The target is a YgiT-type zinc finger protein, or possibly one domain of it, and the binder is a 120-residue nanobody. The site combines a helical surface with neighboring strands and loops, mixing hydrophobic and charged side chains.

Target sequence: MENQRDFCTECRRETNYTLKKIKINRTIREKEYAFEITAAFCNECGGEMGIPGLMDYNMKEIDEQYRHSNILQRLECYYG

Starting nanobody: QVQLQESGGGLVQAGGSLRLSCAASGSIFSQSILGWYRQAPGKQRELVAAIYRSGSTDYANSVKGRFTISRDNAANTVYLQMNSLKPEDTAVYYCNVLYIGVYGDDEDYWGQGTQVTVSS

Folding the sequences together gives this model.
Amino acid sequence: MENQRDFCTECRRETNYTLKKIKINRTIREKEYAFEITAAFCNECGGEMGIPGLMDYNMKEIDEQYRHSNILQRLECYYG
Amino acid sequence: QVQLQESGGGLVQAGGSLRLSCAASGSIFSQSILGWYRQAPGKQRELVAAIYRSGSTDYANSVKGRFTISRDNAANTVYLQMNSLKPEDTAVYYCNVLYIGVYGDDEDYWGQGTQVTVSS
Repeated sequence: MENQRDFCTECRRETNYTLKKIKINRTIREKEYAFEITAAFCNECGGEMGIPGLMDYNMKEIDEQYRHSNILQRLECYYG
Repeated sequence: QVQLQESGGGLVQAGGSLRLSCAASGSIFSQSILGWYRQAPGKQRELVAAIYRSGSTDYANSVKGRFTISRDNAANTVYLQMNSLKPEDTAVYYCNVLYIGVYGDDEDYWGQGTQVTVSS
């Protein structure tokens, strides 16, 4: 199994990290959404790490989850 | 912060075509979900088409096969090509820019609307 390494700002050095799925909640146009995104956590301190490319990946994941939820909610959702 | 300007609306005979454009200011356009909505008098605003950052698209069933949404991130512009227009397509069309950020910095912008009128 390959663990990735990057700079941990809390540890102030390069560490191994683990990717985990986390849930973020948003209210968009008066509707509640729970998006699953991927976050990186330092194996040494447990703090969340900023990993190059992860934000772009997560924004695409949010798009797809919003799209899916919005399709399912079209018959329930009304008013602009 | 973000301003949206629709253009391309007007009067057209049934069976005709129009192309709507929406130019956006600001830097979030390329990171946003883009949409065209429409509202006819006495009716609720409805989604017509959406295009996501991945390039995936969604269409209302009533416009599938006739309308095409596209985006040009370099020009900060979203388009709606409308072919085979019907009187039922008559409405004010609104462009929408929806930014959903990872850190809760969501932004939702709407244009002023452009009238499309399809005569029989």

Numbering runs sequentially along each chain, with no antibody scheme applied. Every structure and binding outcome here is computed; nothing is measured.

At the start, the nanobody's CDR2 lies against target Met59, Asp63 and Arg67. CDR3 covers target Ile28, Ile62 and Tyr66 and reaches Arg26 and Arg29. Mutations always refer to the nanobody, and each round is compared with the baseline, meaning the best design so far.

## Round 1: L98P

Leu98 in CDR3 packs against target Ile28 and Tyr66. The binder bearing L98P is predicted to underperform the baseline badly and is dropped. No reliable binding geometry emerges. Proline removes a backbone NH and restricts the chain, so it may distort the base of CDR3.

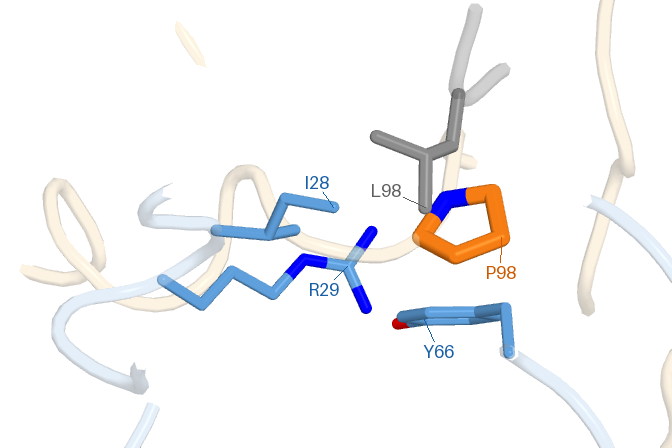
L98P overlaid on the earlier design's pose near target Ile28, Arg29 and Tyr66, with the old side chain gray, the new one orange and target residues blue. These views use one predicted model apiece and draw its polar contacts as dashes; the discussion ignores those that don't recur across predictions.

## Round 2: Q31I and G101P

Gln31 in CDR1 only grazes target Met59, while Gly101 in CDR3 hydrogen-bonds through its backbone to target Arg26. Together the substitutions enhance predicted affinity, and both enter the baseline.

Ile31 finds no lasting contact, Pro101 keeps the backbone bond, and neighboring Val102 now packs against target Met55, Asn58 and Met59. Proline may stiffen the loop in a useful shape, though the two mutations' contributions cannot be separated.

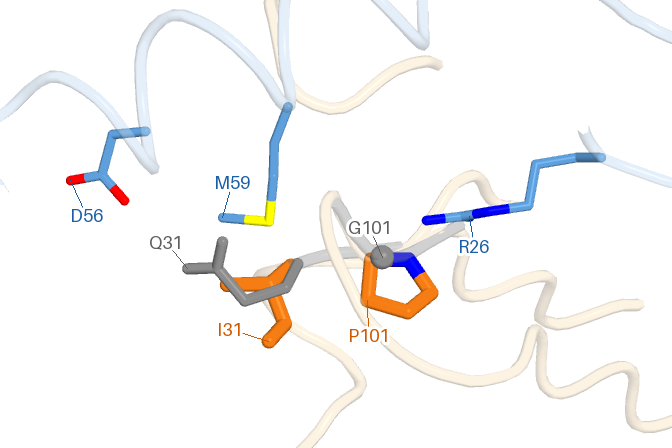
G101P and Q31I with target Arg26, Asp56 and Met59.

## Round 3: R53I

Arg53 in CDR2 packs against target Met59 and Asp63. It also hydrogen-bonds to the Met59 backbone and holds Asp63 through a salt bridge and its own backbone. Per the model, binding after R53I moves upward, so the mutation stays.

Ile53 keeps the backbone bond and packing with Asp63. Binder Ile33 leaves Asp63, but Ser54 gains a backbone bond to it, Gly104 gains one to target Arg26, and Ile31 reaches Met59. A compact hydrophobic side chain may let the loops settle closer, outweighing the lost salt bridge.

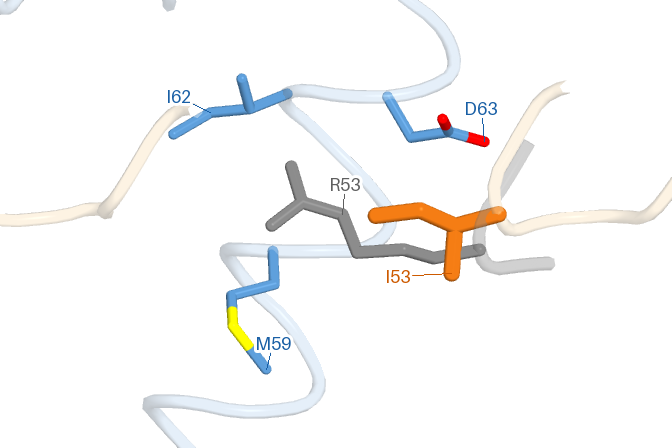
R53I with target Met59, Ile62 and Asp63.

## Round 4: Y52W and V102W

Tyr52 in CDR2 rests on target Asp63 and Arg67. Val102 sits against target Met55, Asn58, Met59 and Ile62, its backbone bonded to Arg26. With both tryptophans, the modelled binder holds the target much less firmly, and the pair is discarded.

Trp52 adds contact with Tyr66, and framework Gln44 meets target Tyr79. Trp102 keeps its backbone bond but trades the helix for target Ile37. Binder Asp58 stops packing on Arg67, Ile31 leaves Met59, and Tyr103 loses a hydrogen bond to target Glu48. Excess bulk at either position could explain the disruption.

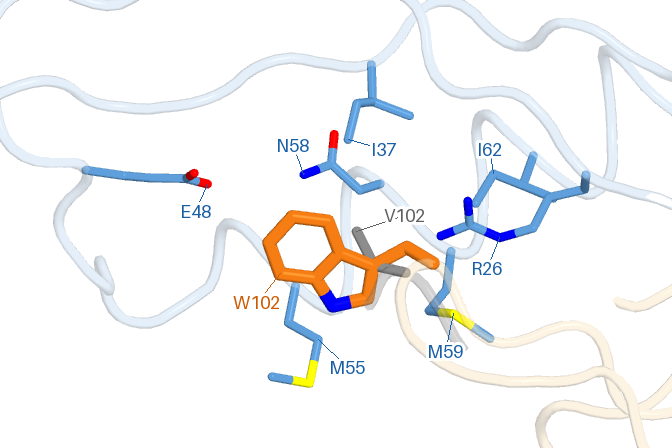
V102W with target Arg26, Ile37, Glu48, Met55, Asn58, Met59 and Ile62.

## Round 5: I53K

Ile53 packs against target Asp63 and bonds to it through the backbone. Predicted binding is diminished by I53K, so isoleucine remains.

Lys53 keeps the backbone bond, forms a salt bridge with target Asp56 and touches target Lys60. Binder Ile33 and Tyr99 gain packing, but Ser54 loses its bond to Asp63 and Tyr103 stops packing on Glu48. As with arginine, a long cationic side chain seems to suit this spot less well, despite finding an acidic partner.

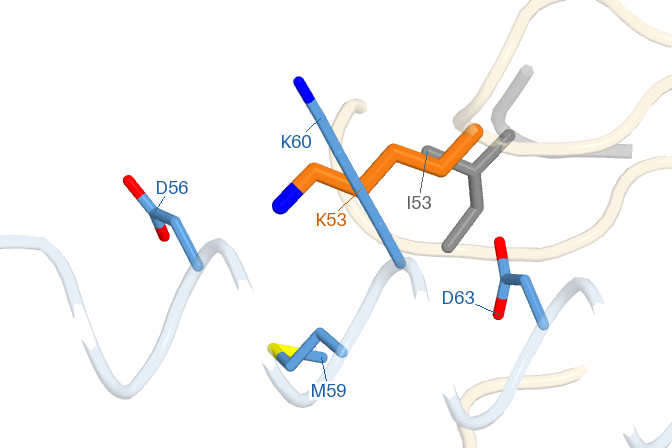
I53K with target Asp56, Met59, Lys60 and Asp63.

## Round 6: V102W and D108W

Val102 nestles against the target helix around Met55 and Met59, and Asp108 in CDR3 forms a salt bridge with target Arg29. The binder bearing V102W and D108W falls far below the baseline in the prediction and is set aside.

The model cannot place it with confidence. Both poor variants containing Trp102 suggest crowding there, but neither isolates it, and this one also removes a charge pair.

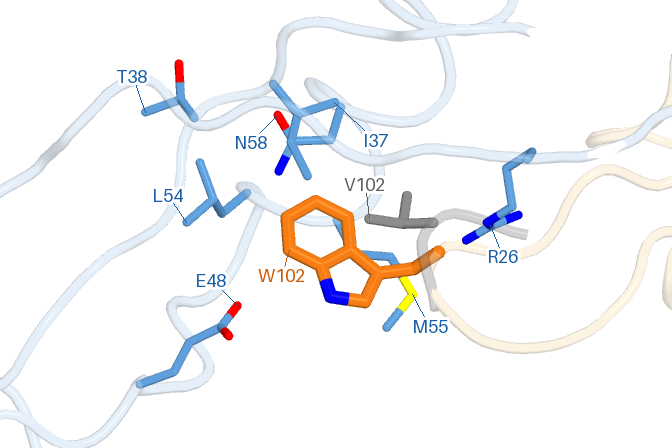
V102W with target Arg26, Ile37, Thr38, Glu48, Leu54, Met55 and Asn58.

## Round 7: D108Q

Asp108 again starts out paired with target Arg29. The D108Q substitution reduces predicted affinity and is not kept. Gln108 still hydrogen-bonds to Arg29 and packs against it, with no other contact changes. That points to the negative charge itself as valuable.

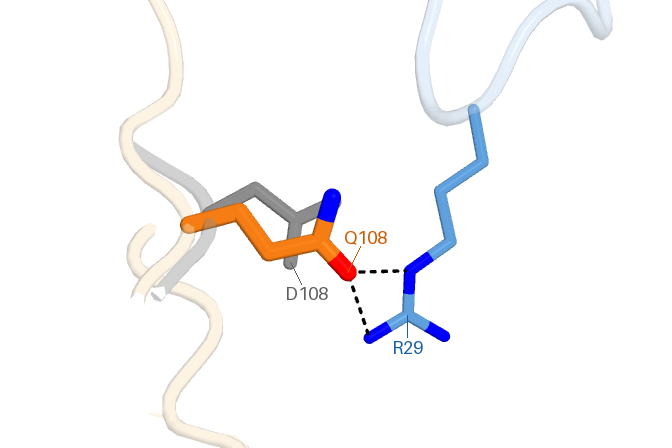
D108Q with target Arg29.

## Round 8: I53L and D106P

Ile53 contacts target Asp63. Asp106 in CDR3, originally salt-bridged to target Arg26, by now only brushes Thr27 and Ile28. Computed binding after these mutations moves upward, and both join the baseline.

Leu53 keeps the Asp63 contacts and also reaches Met59, while Pro106 packs against Arg26 and Ile28. Binder Asp108 adds packing on Arg29, although Pro101 loses its bond to Arg26. Better nonpolar fit at either site, or both, is a plausible cause.

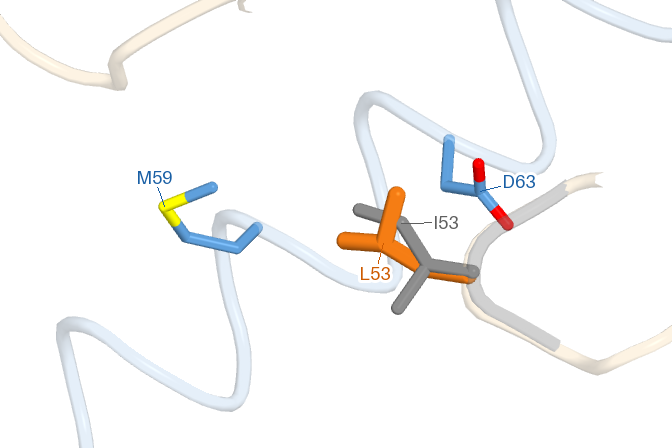
I53L with target Met59 and Asp63.

## Round 9: G104K and P106I

Gly104 bonds through its backbone to target Arg26, and Pro106 lies against Arg26 and Ile28. With G104K and P106I, the binder is expected to hold the target far less firmly, so neither is retained.

Both positions keep their contacts, and Ile106 adds a backbone-to-backbone bond with target Thr27, but the nanobody docks differently. The local contacts do not explain the loss. Replacing glycine and proline may change the loop's preferred shape.

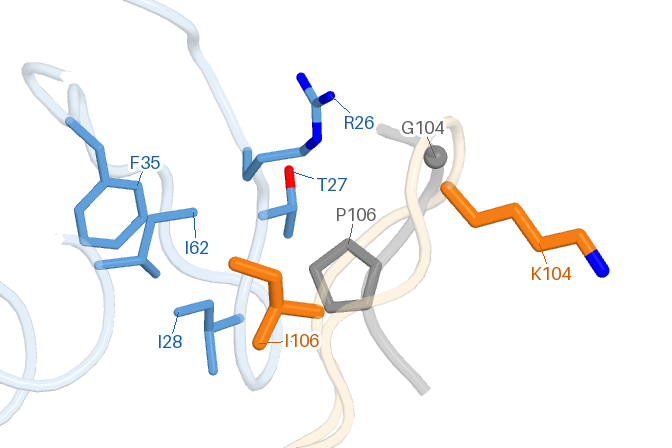
P106I and G104K with target Arg26, Thr27, Ile28, Phe35 and Ile62.

## Round 10: Y52F and I100F

Tyr52 packs against target Asp63 and Arg67, while Ile100 in CDR3 sits among target Ile28, Ile62 and Tyr66. Predicted binding is sharply diminished by this pair, leaving the baseline unchanged.

No dependable pose results. Phenylalanine may be too large for the space around position 100, though losing the Tyr52 hydroxyl could also matter.

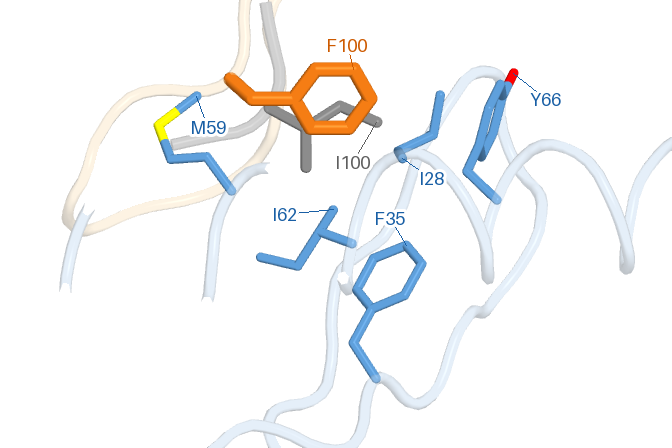
I100F overlaid on the earlier design's pose near target Ile28, Phe35, Met59, Ile62 and Tyr66.

## Round 11: I31L and E107L

Ile31 now just skims target Met59, and Glu107 in CDR3 has no consistent target contact. The binder bearing I31L and E107L performs about like the baseline in the model and does not replace it. Both leucines stay as peripheral as the residues they replace, which likely explains the indifference.

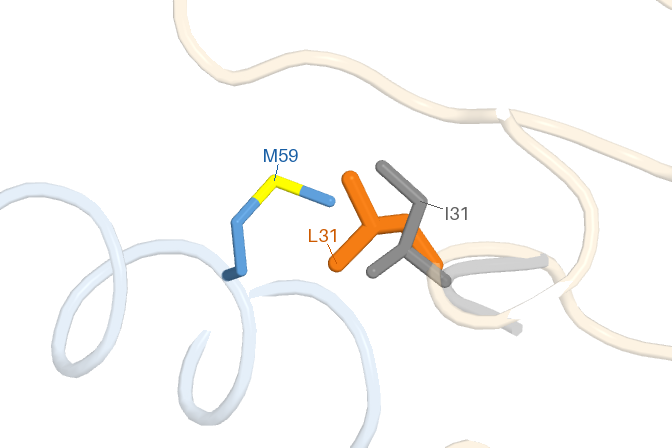
I31L with target Met59.

## Round 12: L98Q

Leu98 touches target Ile28 and Tyr66. The L98Q substitution is roughly neutral for predicted affinity, and leucine stays.

Gln98 gives up Ile28 but packs against Tyr66 and hydrogen-bonds to it. Binder Asp108 loses its packing on Arg29. The new bond may offset these losses, and this tolerance suggests proline's problem in round 1 lies in the backbone.

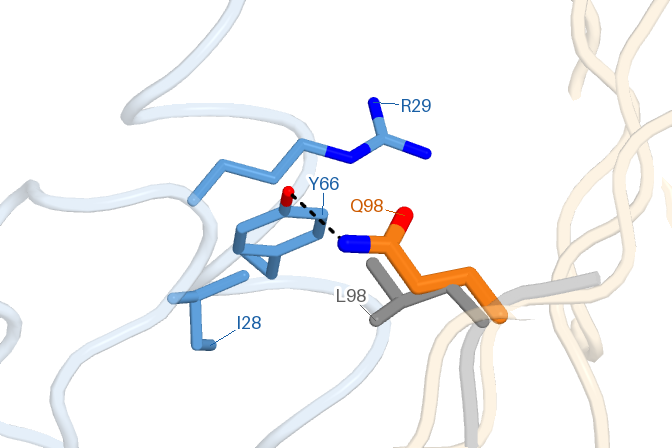
L98Q with target Ile28, Arg29 and Tyr66.

## Round 13: D105N

Asp105 in CDR3 has no stable partner on the target. Per the model, binding after D105N moves neither up nor down appreciably, and the baseline stands. Asn105 is equally unengaged, so this charge seems dispensable, unlike that of Asp108.

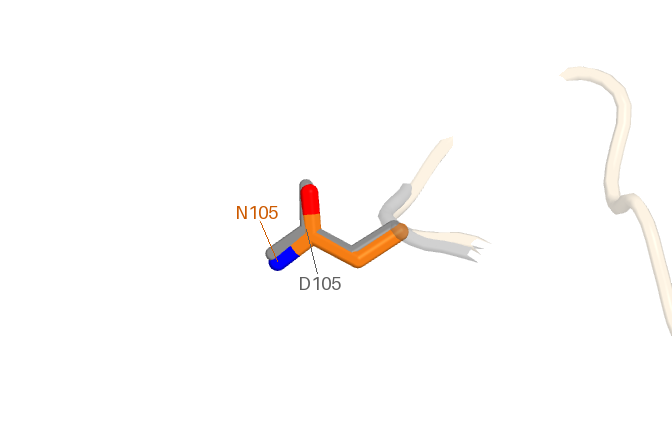
D105N, with no target residue close enough to draw.

## Round 14: I31G

Ile31 makes only glancing contact with target Met59. With I31G, the modelled binder holds the target about as firmly, and the mutation is not adopted.

Gly31 remains marginal, while binder Tyr99 picks up packing on Met59. The side chain at 31 apparently matters little here, which hints that G101P drives the gain in round 2 without proving it.

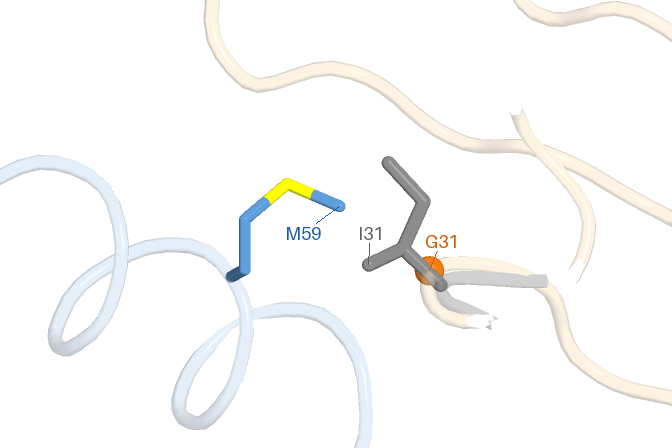
I31G with target Met59.

## Round 15: D58N and P101L

Asp58 in CDR2 packs against target Arg67 and forms a salt bridge with it. Pro101 lightly touches target Arg26 and Ile62. Computed binding is greatly diminished by D58N with P101L, and both are rejected.

The complex has no trustworthy predicted arrangement. Losing the charge pair, loosening CDR3, or both could be responsible.

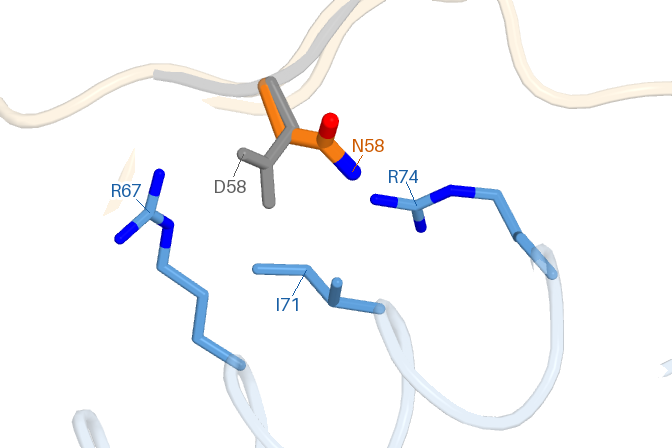
D58N overlaid on the earlier design's pose near target Arg67, Ile71 and Arg74.

## Round 16: Y52G and L53W

Tyr52 lies against target Asp63 and Arg67, and Leu53 contacts Met59 and Asp63. The binder bearing Y52G and L53W is predicted to do far worse than the baseline, which is kept.

Gly52 scarcely reaches the helix, while Trp53 spreads over target Asp56, Met59 and Lys60 and keeps its backbone bond to Asp63. Binder Ile33 gains contact with Asp63 and Arg67, but Ser54 loses its bond to Asp63, and Ser56 and Thr57 let go of Arg67. Removing one ring and adding another next door probably unseats CDR2.

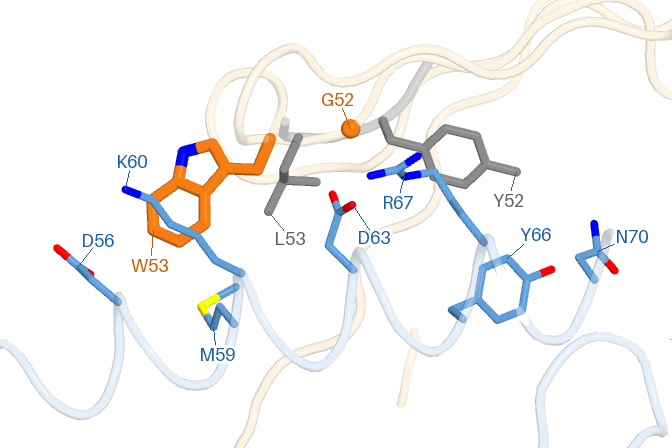
L53W and Y52G with target Asp56, Met59, Lys60, Asp63, Tyr66, Arg67 and Asn70.

## What the target wants

The best design comes from round 8 and carries Q31I, R53L, G101P and D106P. Its predicted binding is far better than the starting nanobody's, with a confidently modelled interface.

Final sequence: QVQLQESGGGLVQAGGSLRLSCAASGSIFSISILGWYRQAPGKQRELVAAIYLSGSTDYANSVKGRFTISRDNAANTVYLQMNSLKPEDTAVYYCNVLYIPVYGDPEDYWGQGTQVTVSS

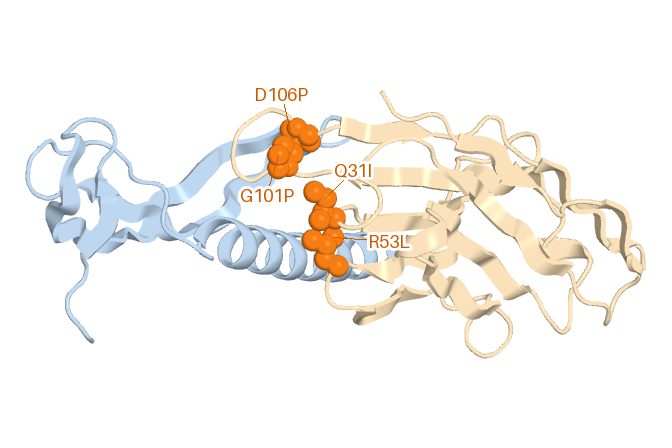
The final complex, with the target pale blue, the binder pale orange and side chains that differ from the start as orange spheres.

Along the target helix, the predictions favor a medium-sized aliphatic residue at binder position 53, with backbone bonds from 53 and 54 to Asp63. The best design also keeps Tyr52 and Asp58 against target Arg67, although neither is tested alone.

In CDR3, they favor compact hydrophobics, with Ile100 among target Ile28, Ile62 and Tyr66, and Val102 against Met55 and Met59. Pro101, Gly104 and Pro106 appear to shape the loop beside target Arg26, though that evidence comes from paired mutations. Position 108 prefers a negative charge for target Arg29, which binder Tyr37, Asn96 and Trp110 also contact. Position 98 accepts leucine or glutamine, and 31, 105 and 107 tolerate the changes tried.

The predictions argue against proline at 98, lysine or arginine at 53, and neutralizing 108. Larger aromatics at 52, 53, 100 and 102 are also suspect, since each appears only in double mutants with much weaker predicted binding.